Scientist: The target is a bacterial fumarylacetoacetase-like C-terminal domain-containing protein.

Target sequence: MKCICIGRNYGEHARELGNAAPDEPIFFLKPFTAIAHPGRPLKLPTHLGTIHHELELVCVLDAYAKDIPATMAAGMISAYTLGLDLTARDIQNDLKARGLPWEKAKAFDDSAVIGDVHLPMTSATDLQGFRIELLRNGTLVQRGRTRDMIFPVPELIAHVSRFITIEPGDLLFTGTPAGVGPIAAGDTLEGLLDGKRMLRLSVE

Starting minibinder: GKERRVRQLLEGLENRQELFVKRIERLLRDREDPNPDGDPDYVPPSLEEIARLIERHARQVAEDLDFIARVARSR

Computed backbone of the complex, before any changes:
């Protein structure tokens, strides 16, 4: 079981600057130990500096796959929810500037928050048809529309399967829209999918 | 059997095409009547960005069809 996390999958920044979309998906992994324990308040690490939220549509994968085409990928998804790809932003910026791997900034304990409400995937489900929103202490801080993804979910799965084996229980974090920002002790975060609360997190 | 696998793959491709058309229609609507959510910072994709999405989708469909043809021929 692992978290497969997609980077730069929303084109708001590229559109504003006139840049072309990435030619292929960018991904990294969070290990099983990064998954936050459900039902417990999140303790922020004291030595990683500022932690940012990154709201993402999360797909639960329920089959083995390697080298599969996109047409097979939708059948691998059993459920979807929202999650937070928590990021130590200052560390990430330093690692980027030095050309170093990002695990210290992305893969720390409790850095993958998974929503407590999962909805079943059905033949009628359109994963590119959702509005996702994050509230911090009741205030909207991120909003995105999954139709704005550069790569739709089946293409993400197909691409990843060319490089690593996908296994039952793997979680796909599909990228974050604009509006990333800090979280702090005392915060309450709520993730909404088309207005339905999928995620609730208390930060200690 | 092989026929069932080919049929299932074709059904998957058909569904992806339907969802893709719906997605493009929504993006075009965003350009015509932007910001139904009241988000002043939202900028819908340009027509150039939409064209690139269409081009990428065409390449993915070609890959899917090639795979389906290989399944039909052997395994």
């Amino acid at each position: 079981m692992k978290c497969i996390c997609i980077g730069r999958n929303y084109g708001e920044h590229a559109r504003e600057l006139g840049n072309a979309a990435p030619d292929e998906p960018i991904f990294f992994l969070k290990p099983f130990t990064a998954i936050a324990h459900p039902g417990r308040p999140l303790k922020l690490p004291t030595h990683l500096g500022t932690i940012h939220h990154e709201l993402e549509l999360v797909c639960v994968l329920d089959a083995y796959a390697k080298d599969i085409p996109a047409t097979m990928a939708a059948g691998m998804i059993s459920a979807y929810t929202l999650g937070l790809d928590l990021t130590a932003r200052d560390i990430q910026n330093d690692l980027k500037a030095r050309g170093l791997p990002w695990e210290k900034a992305k893969a720390f304990d409790d850095s993958a928050v998974i929503g407590d409400v999962h909805l079943p995937m059905t033949s009628a489900t359109d994963l590119q048809g959702f509005r996702i929103e994050l509230l911090r202490n009741g205030t909207l801080v991120q909003r995105g529309r999954t139709r704005d993804m550069i790569f739709p979910v089946p293409e993400l799965i197909a691409h990843v399967s060319r490089f690593i084996t996908i296994e039952p229980g793997d979680l796909l974090f599909t990228g974050t829209p604009a509006g990333v920002g800090p979280i702090a002790a005392g915060d309450t975060l709520e993730g909404l999918l088309d207005g339905k609360r999928m995620l609730r997190l208390s930060v200690e | 059997g092989k026929e069932r696998r080919v049929r299932q793959l074709l059904e998957g491709l058909e569904n992806r095409q339907e969802l893709f058309v719906k997605r493009i229609e929504r993006l075009l609507r965003d350009r015509e009547d932007p910001n139904p959510d009241g988000d002043p910072d939202y900028v819908p994709p340009s027509l150039e960005e939409i064209a690139r999405l269409i081009e990428r989708h065409a390449r993915q469909v070609a890959e899917d069809l090639d795979f389906i043809a290989r399944v039909a021929r052997s395994r």

Nothing here has been tested at the bench; all structures and effects on binding are computed predictions.

The first variant changes the binder's Asp37 to Glu and Leu53 to Tyr. Asp37, in the loop, forms salt bridges with the target's Arg131 and Arg145, while Leu53, in helix 2, rests on its Ile150. What happens?

Colleague: It scores level with the start, which remains the current lead. Glu37 keeps the salt bridges and Tyr53 still covers Ile150, so both seem to fill the old roles, though some contacts elsewhere drop out.

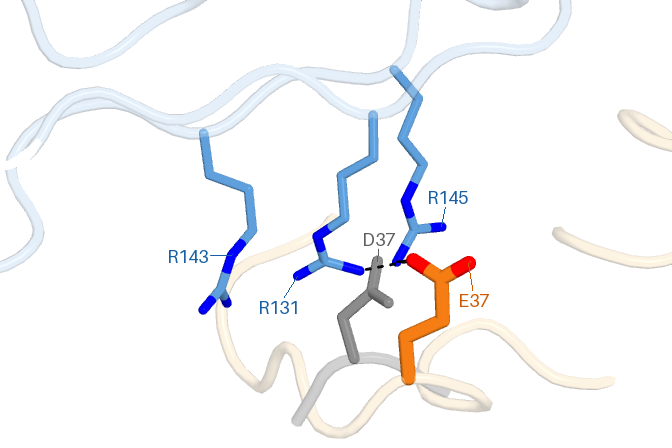
Asp37 to Glu near the target's Arg131, Arg143 and Arg145, with the old side chain gray, the new one orange and target residues blue. Here and below, any dashes link polar atoms that lie close in one sampled model; the discussion ignores those that don't recur across predictions.

Scientist: What about Asp37 to Gly, Pro44 to Arg, Pro45 to Gln and Asp64 to Gln? Of these loop prolines, only Pro45 grazes the target, at Asp148. Asp64, in helix 2, hydrogen-bonds to the target's backbone at Ala70 and Thr71.

Colleague: That is a large predicted loss, with no reliable placement of the binder. Removing both aspartates' polar contacts may be responsible, but the changes can't be separated.

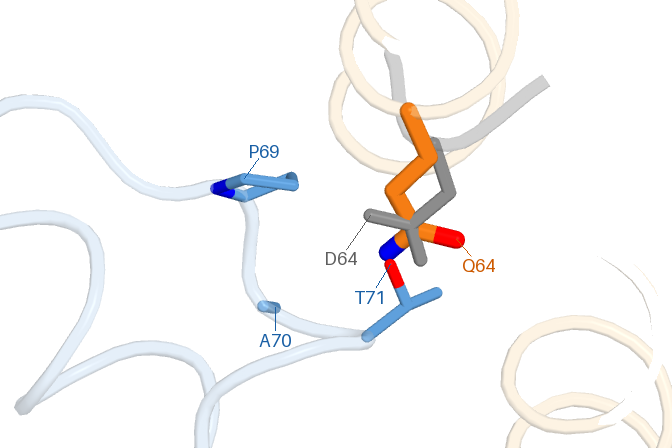
Asp64 to Gln beside the target's Pro69, Ala70 and Thr71.

Scientist: Glu49 in helix 2 pairs with the target's Arg15. How does Glu49 to Gln fare?

Colleague: It underperforms in silico. Gln49 only brushes that arginine. Glutamine is similar in size but neutral, so the charge probably matters.

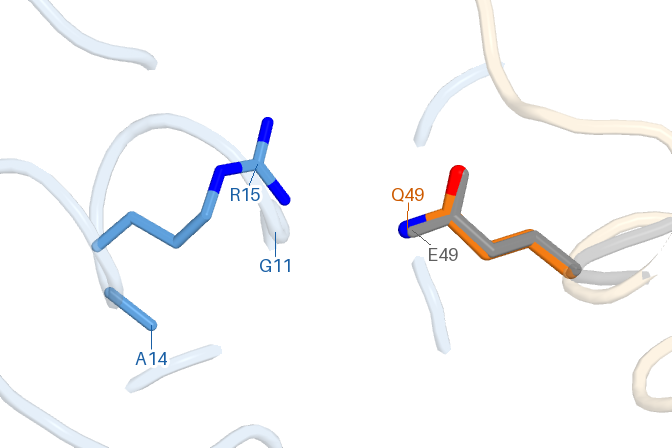
Glu49 to Gln near the target's Gly11, Ala14 and Arg15.

Scientist: And Arg56 to Ala? This helix 2 arginine lies against the target's Phe151 and hydrogen-bonds to its Pro22 backbone.

Colleague: The variant is a far poorer predicted binder, without a dependable pose. Alanine presumably lacks the reach to cover the aromatic ring or bond across the interface.

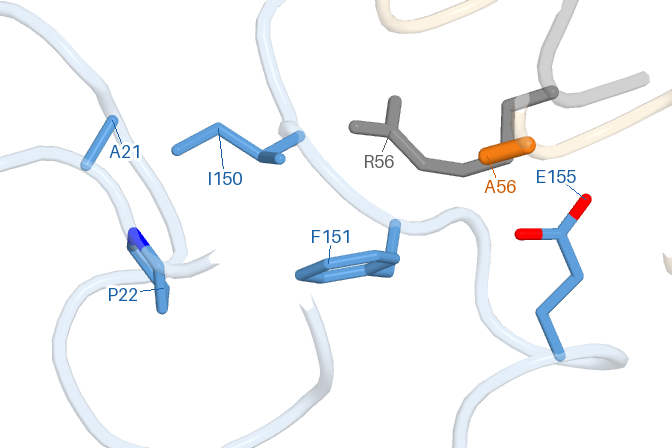
Arg56 to Ala with the target's Pro22, Ile150, Phe151 and Glu155.

Scientist: Next is Asn15 to Ser, in helix 1, where the asparagine has no consistent contact with the target.

Colleague: It scores below the current lead. Ser15 makes no lasting contact either, while the binder's Arg56 and Asp64 lose their bonds to the target's Pro22 and Ala70, respectively. Local contacts don't explain this.

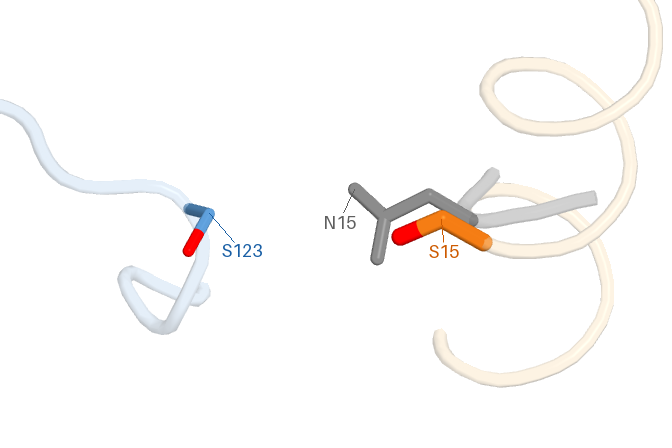
Asn15 to Ser near the target's Ser123.

Scientist: Gln60 in helix 2 leans on the target's Glu155. What does Gln60 to Thr do?

Colleague: It is predicted to stabilize the complex and becomes the current lead. Thr60 still touches Glu155, and a shorter, less flexible side chain may fit more easily, though the contacts offer no clear explanation. The binder's Arg56 loses its bond to the target's Pro22, so that bond appears dispensable.

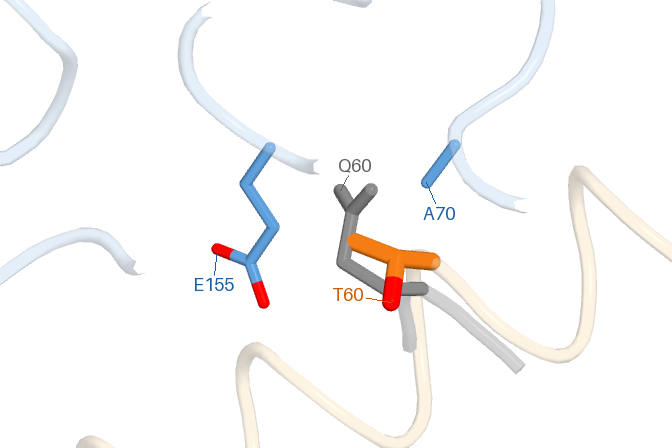
Gln60 to Thr beside the target's Ala70 and Glu155.

Scientist: Farther along that helix, Phe67 sits against the target's Pro69 and Met72. What about Phe67 to Tyr?

Colleague: There is no real predicted difference, so it isn't kept. Tyr67 meets the same residues, suggesting that the ring does the work and the hydroxyl is tolerated.

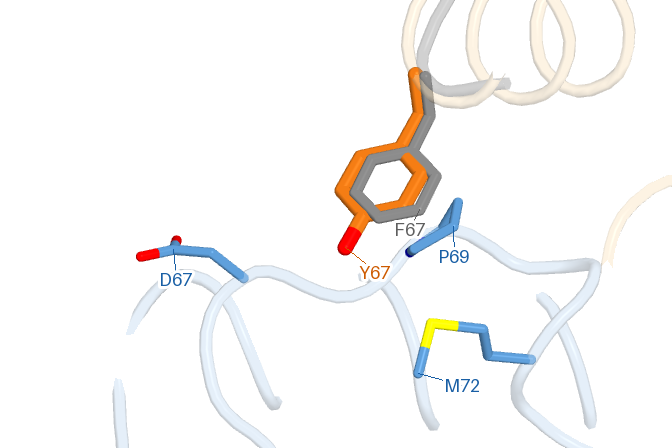
Phe67 to Tyr with the target's Asp67, Pro69 and Met72.

Scientist: And Arg16 to Asn, in helix 1, where the arginine rests on the target's Ala70?

Colleague: It scores about even, and the current lead stands. Asn16 hydrogen-bonds to the Ala70 backbone and touches the target's Pro154, while the binder's Thr60 gains a bond to the target's Glu155. These may simply offset the arginine's removal.

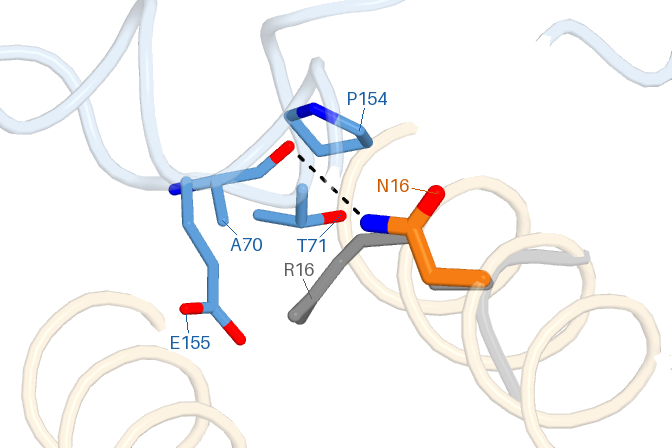
Arg16 to Asn among the target's Ala70, Thr71, Pro154 and Glu155.

Scientist: Asp30 in helix 1 forms a salt bridge with the target's Arg147 but also lies near its like-charged Asp148. How does Asp30 to Leu do?

Colleague: It is predicted to destabilize the complex severely, leaving no convincing pose. The salt bridge is probably worth more than any relief from repulsion, and leucine suits such charged surroundings poorly.

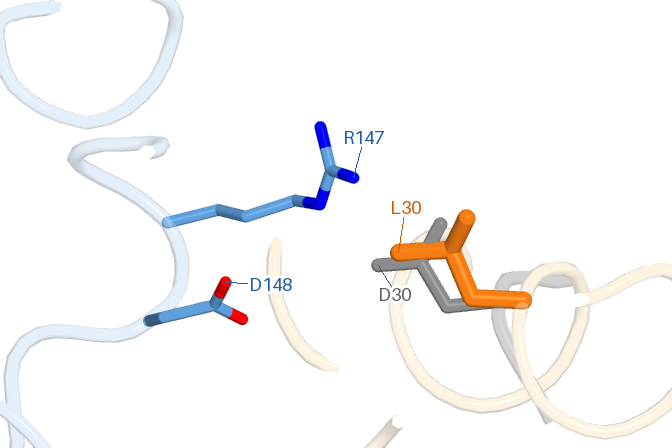
Asp30 to Leu beside the target's Arg147 and Asp148.

Scientist: Now Lys22 to Met with Arg23 to Tyr, both in helix 1. Lys22 skims the target's Asp126, and Arg23 hydrogen-bonds to the target's backbone at Arg147 and Met149.

Colleague: The pair scores far below the current lead, and its placement is uncertain. I suspect the loss of Arg23's backbone bonds, although this variant can't assign blame.

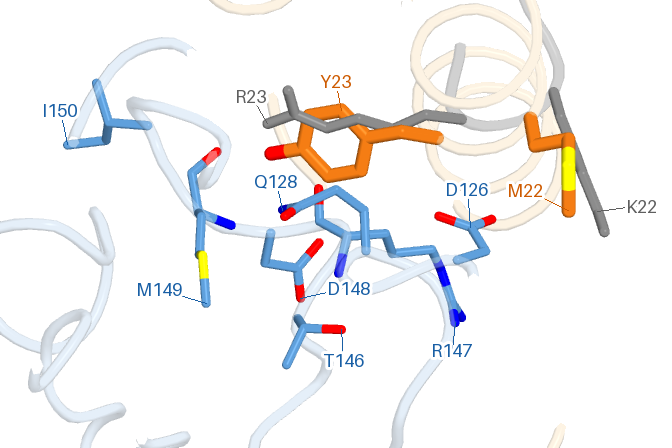
Arg23 to Tyr and Lys22 to Met, overlaid on the earlier design's pose, near the target's Asp126, Arg147 and Met149.

Scientist: Consider Leu19 to His, Arg26 to Asn, Asp30 to Tyr and Asp64 to Ser. In helix 1, Leu19 touches the target's Asp126, and Arg26 pairs with that aspartate while resting on its Arg147. Asp30 pairs with Arg147, and Asp64 bonds to the target's Ala70 and Thr71.

Colleague: The predicted loss is large, with no trustworthy pose. Removing charged partners from separate patches is a plausible cause, but no single change is isolated.

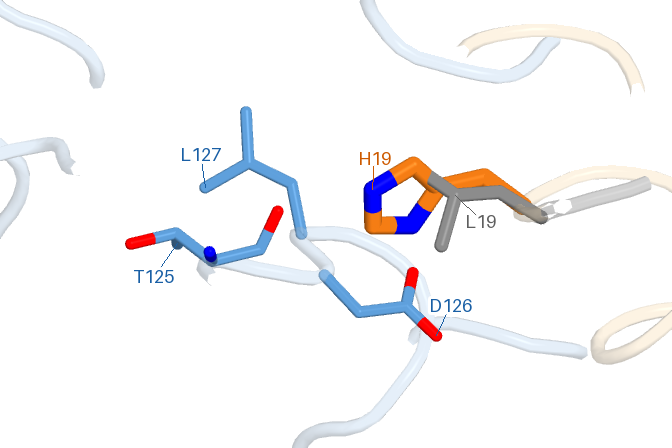
Leu19 to His, superimposed on the earlier design's pose, with the target's Thr125, Asp126 and Leu127.

Scientist: What about Leu9 to Gln? This helix 1 leucine contacts the target's Met72 and makes a backbone hydrogen bond with its Thr71.

Colleague: It underperforms badly in silico. Gln9 bonds to Thr71, but the Met72 contact disappears, as does the backbone bond between the binder's Leu13 and Thr71. A new salt bridge from the binder's Asp37 to the target's Arg147 doesn't compensate. Nonpolar packing likely helps seat this end of the helix.

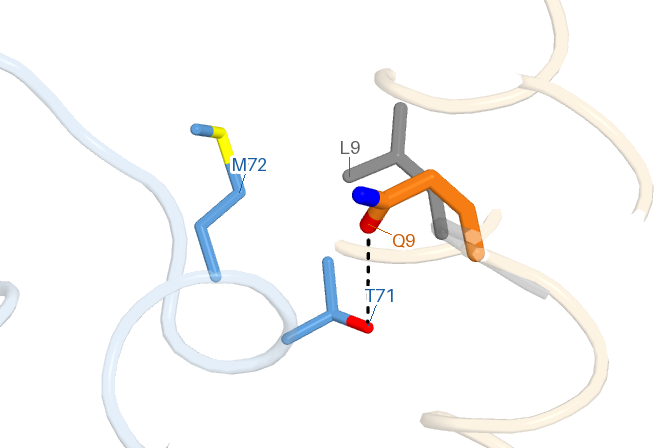
Leu9 to Gln beside the target's Thr71 and Met72.

Scientist: And Asp64 to Asn alone, where the aspartate bonds to the target's Ala70 and Thr71 backbone?

Colleague: That gives a much poorer predicted binder, with no settled pose. Backbone NH groups favor a carboxylate, and asparagine drops the charge and swaps an acceptor for a donor. This could also account for the glutamine and serine variants.

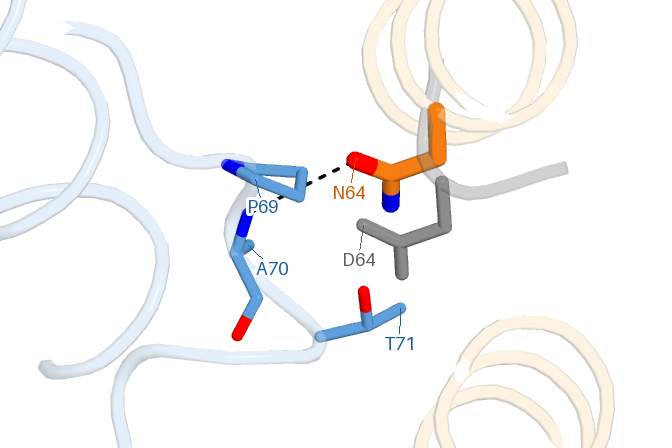
Asp64 to Asn near the target's Pro69, Ala70 and Thr71.

Scientist: Suppose Pro45 to Leu accompanies Phe67 to Tyr. Pro45 just reaches the target's Asp148, and Phe67 lies on its Pro69 and Met72.

Colleague: This is a predicted gain, and both changes enter the current lead. Leu45 packs against Asp148, Tyr67 retains the ring contacts, and the binder's Arg16 now touches the target's Thr71. Since Tyr67 alone was neutral, Leu45's fuller contact is the likelier contributor, though it never appears alone.

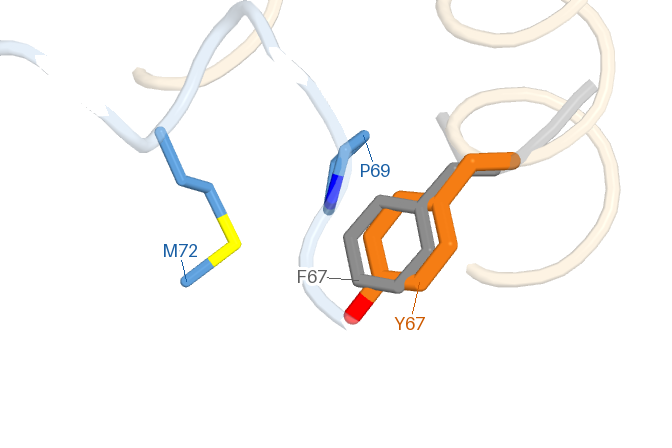
Phe67 to Tyr against the target's Pro69 and Met72.

Scientist: Then Leu13 to Ile, Arg23 to Glu, Pro34 to Leu and Tyr67 to Phe? Leu13 has a backbone bond with the target's Thr71, Arg23 bonds to its Arg147 and Met149, and Tyr67 covers its Pro69 and Met72. Pro34, in the loop, has no regular contact.

Colleague: It falls far below the current lead in silico and can't be placed reliably. Glutamate cannot donate hydrogen bonds to backbone carbonyls as arginine does, making it a suspect among these changes.

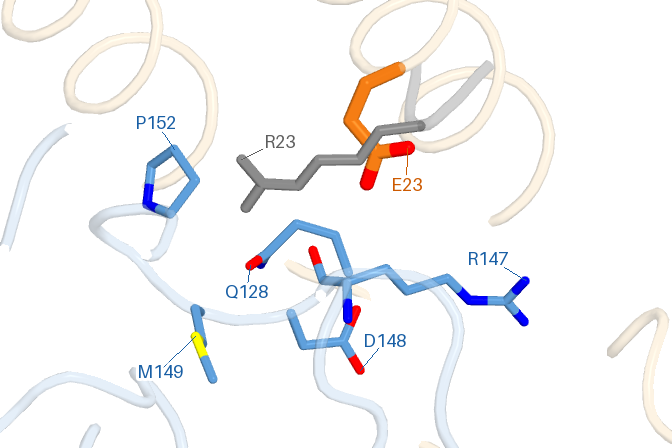
Arg23 to Glu with the target's Gln128, Arg147, Asp148 and Met149.

Scientist: What does Arg23 to Tyr do by itself? Besides those backbone bonds, the arginine lies against the target's Gln128 and Arg147.

Colleague: It is predicted to destabilize the complex greatly, again without a credible pose. So this change suffices without Met22. A rigid ring probably can't reproduce arginine's reach and array of donors.

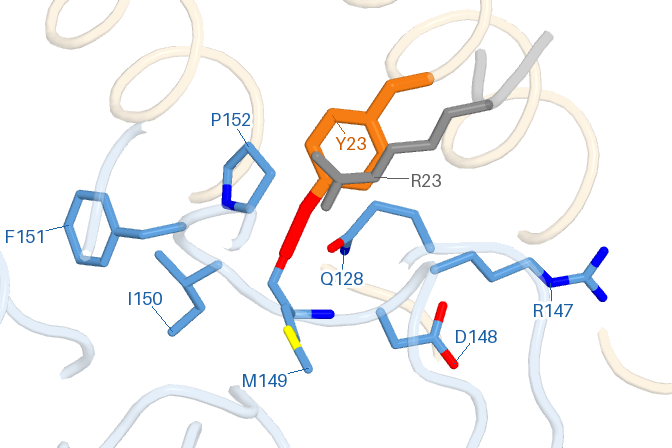
Arg23 to Tyr among the target's Gln128, Arg147, Met149 and Ile150.

Scientist: How about Arg26 to Gln, Leu27 to His, Asp30 to Ser and Leu45 to Gly? Arg26, Leu27 and Asp30 all meet the target's Arg147, Arg26 also pairs with its Asp126, and Leu45 contacts its Asp148.

Colleague: The variant scores well below the current lead, a large drop. His27 bonds to the Arg147 backbone, but Gln26 and Ser30 make only glancing contacts, Gly45 loses touch, and the binder's Leu53 leaves the target's Ile150. New polar contacts elsewhere apparently can't replace the lost salt bridges and packing.

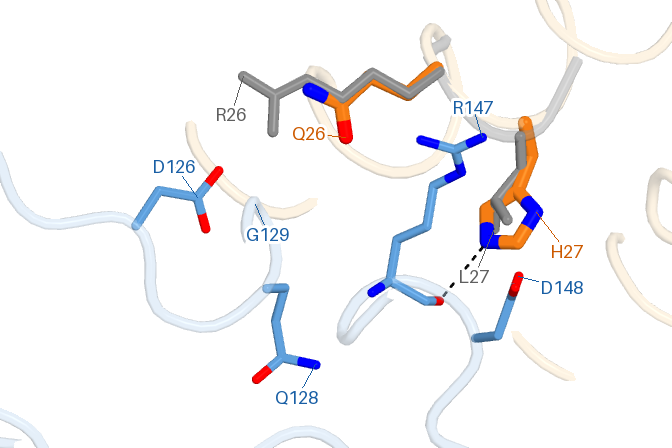
Leu27 to His and Arg26 to Gln near the target's Asp126, Gln128, Arg147 and Asp148.

Scientist: And Asn15 to Arg, Arg16 to Asn, Pro36 to Ala and Ala58 to Gly? Asn15 grazes the target's Ser123, Arg16 rests on its Ala70 and Thr71, and Pro36, in the loop, brushes its Arg145. Ala58, in helix 2, has no consistent contact.

Colleague: Together they outperform the current lead in silico and are kept. The binder's Arg15 bonds to the Ser123 backbone, while Asn16 bonds to the Ala70 backbone and touches the target's Pro154. Ala36 and Gly58 make no lasting contact. The binder's Asp37 gains bonds with the target's Arg131 and Arg147, and Thr60 with its Glu155. Arginine's longer reach may help, and Asn16 alone was neutral earlier, but no change can take sole credit.

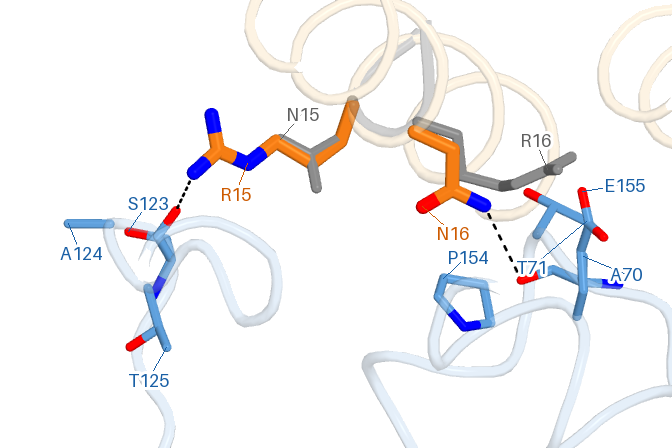
Arg16 to Asn and Asn15 to Arg with the target's Ala70, Thr71, Ser123 and Pro154.

Scientist: Which design is best overall?

Colleague: That last one, a far better predicted binder than the start, with a confidently modelled interface. It carries Arg15, Asn16, Ala36, Leu45, Gly58, Thr60 and Tyr67.

Final sequence: GKERRVRQLLEGLERNQELFVKRIERLLRDREDPNADGDPDYVPLSLEEIARLIERHGRTVAEDLDYIARVARSR

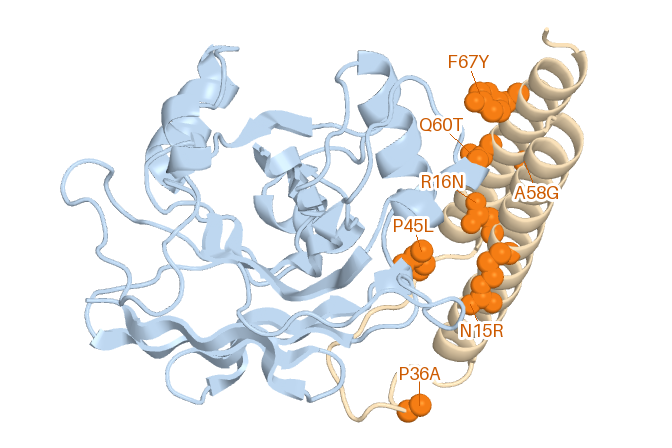
The whole final complex, with the target pale blue, the binder pale orange and side chains that differ from the start as orange spheres.

Scientist: What does this target want from a binder?

Colleague: The predictions favor precise partners for its exposed backbone: Arg23 for the target's Arg147 and Met149, and Asp64 for its Ala70 and Thr71. They also favor acids facing its arginines, especially Asp30 and Glu49, with either Asp or Glu tolerated at binder position 37.

For packing, they favor Leu9 against the target's Met72, a long Arg56 over its Phe151, and Thr60 beside its Glu155. An aromatic ring suits binder position 67, and Leu45 and the binder's Arg15 look useful, though only seen in combinations. They disfavor neutralizing the key acids, even with similarly shaped amides, replacing Arg23, truncating Arg56 or making Leu9 polar.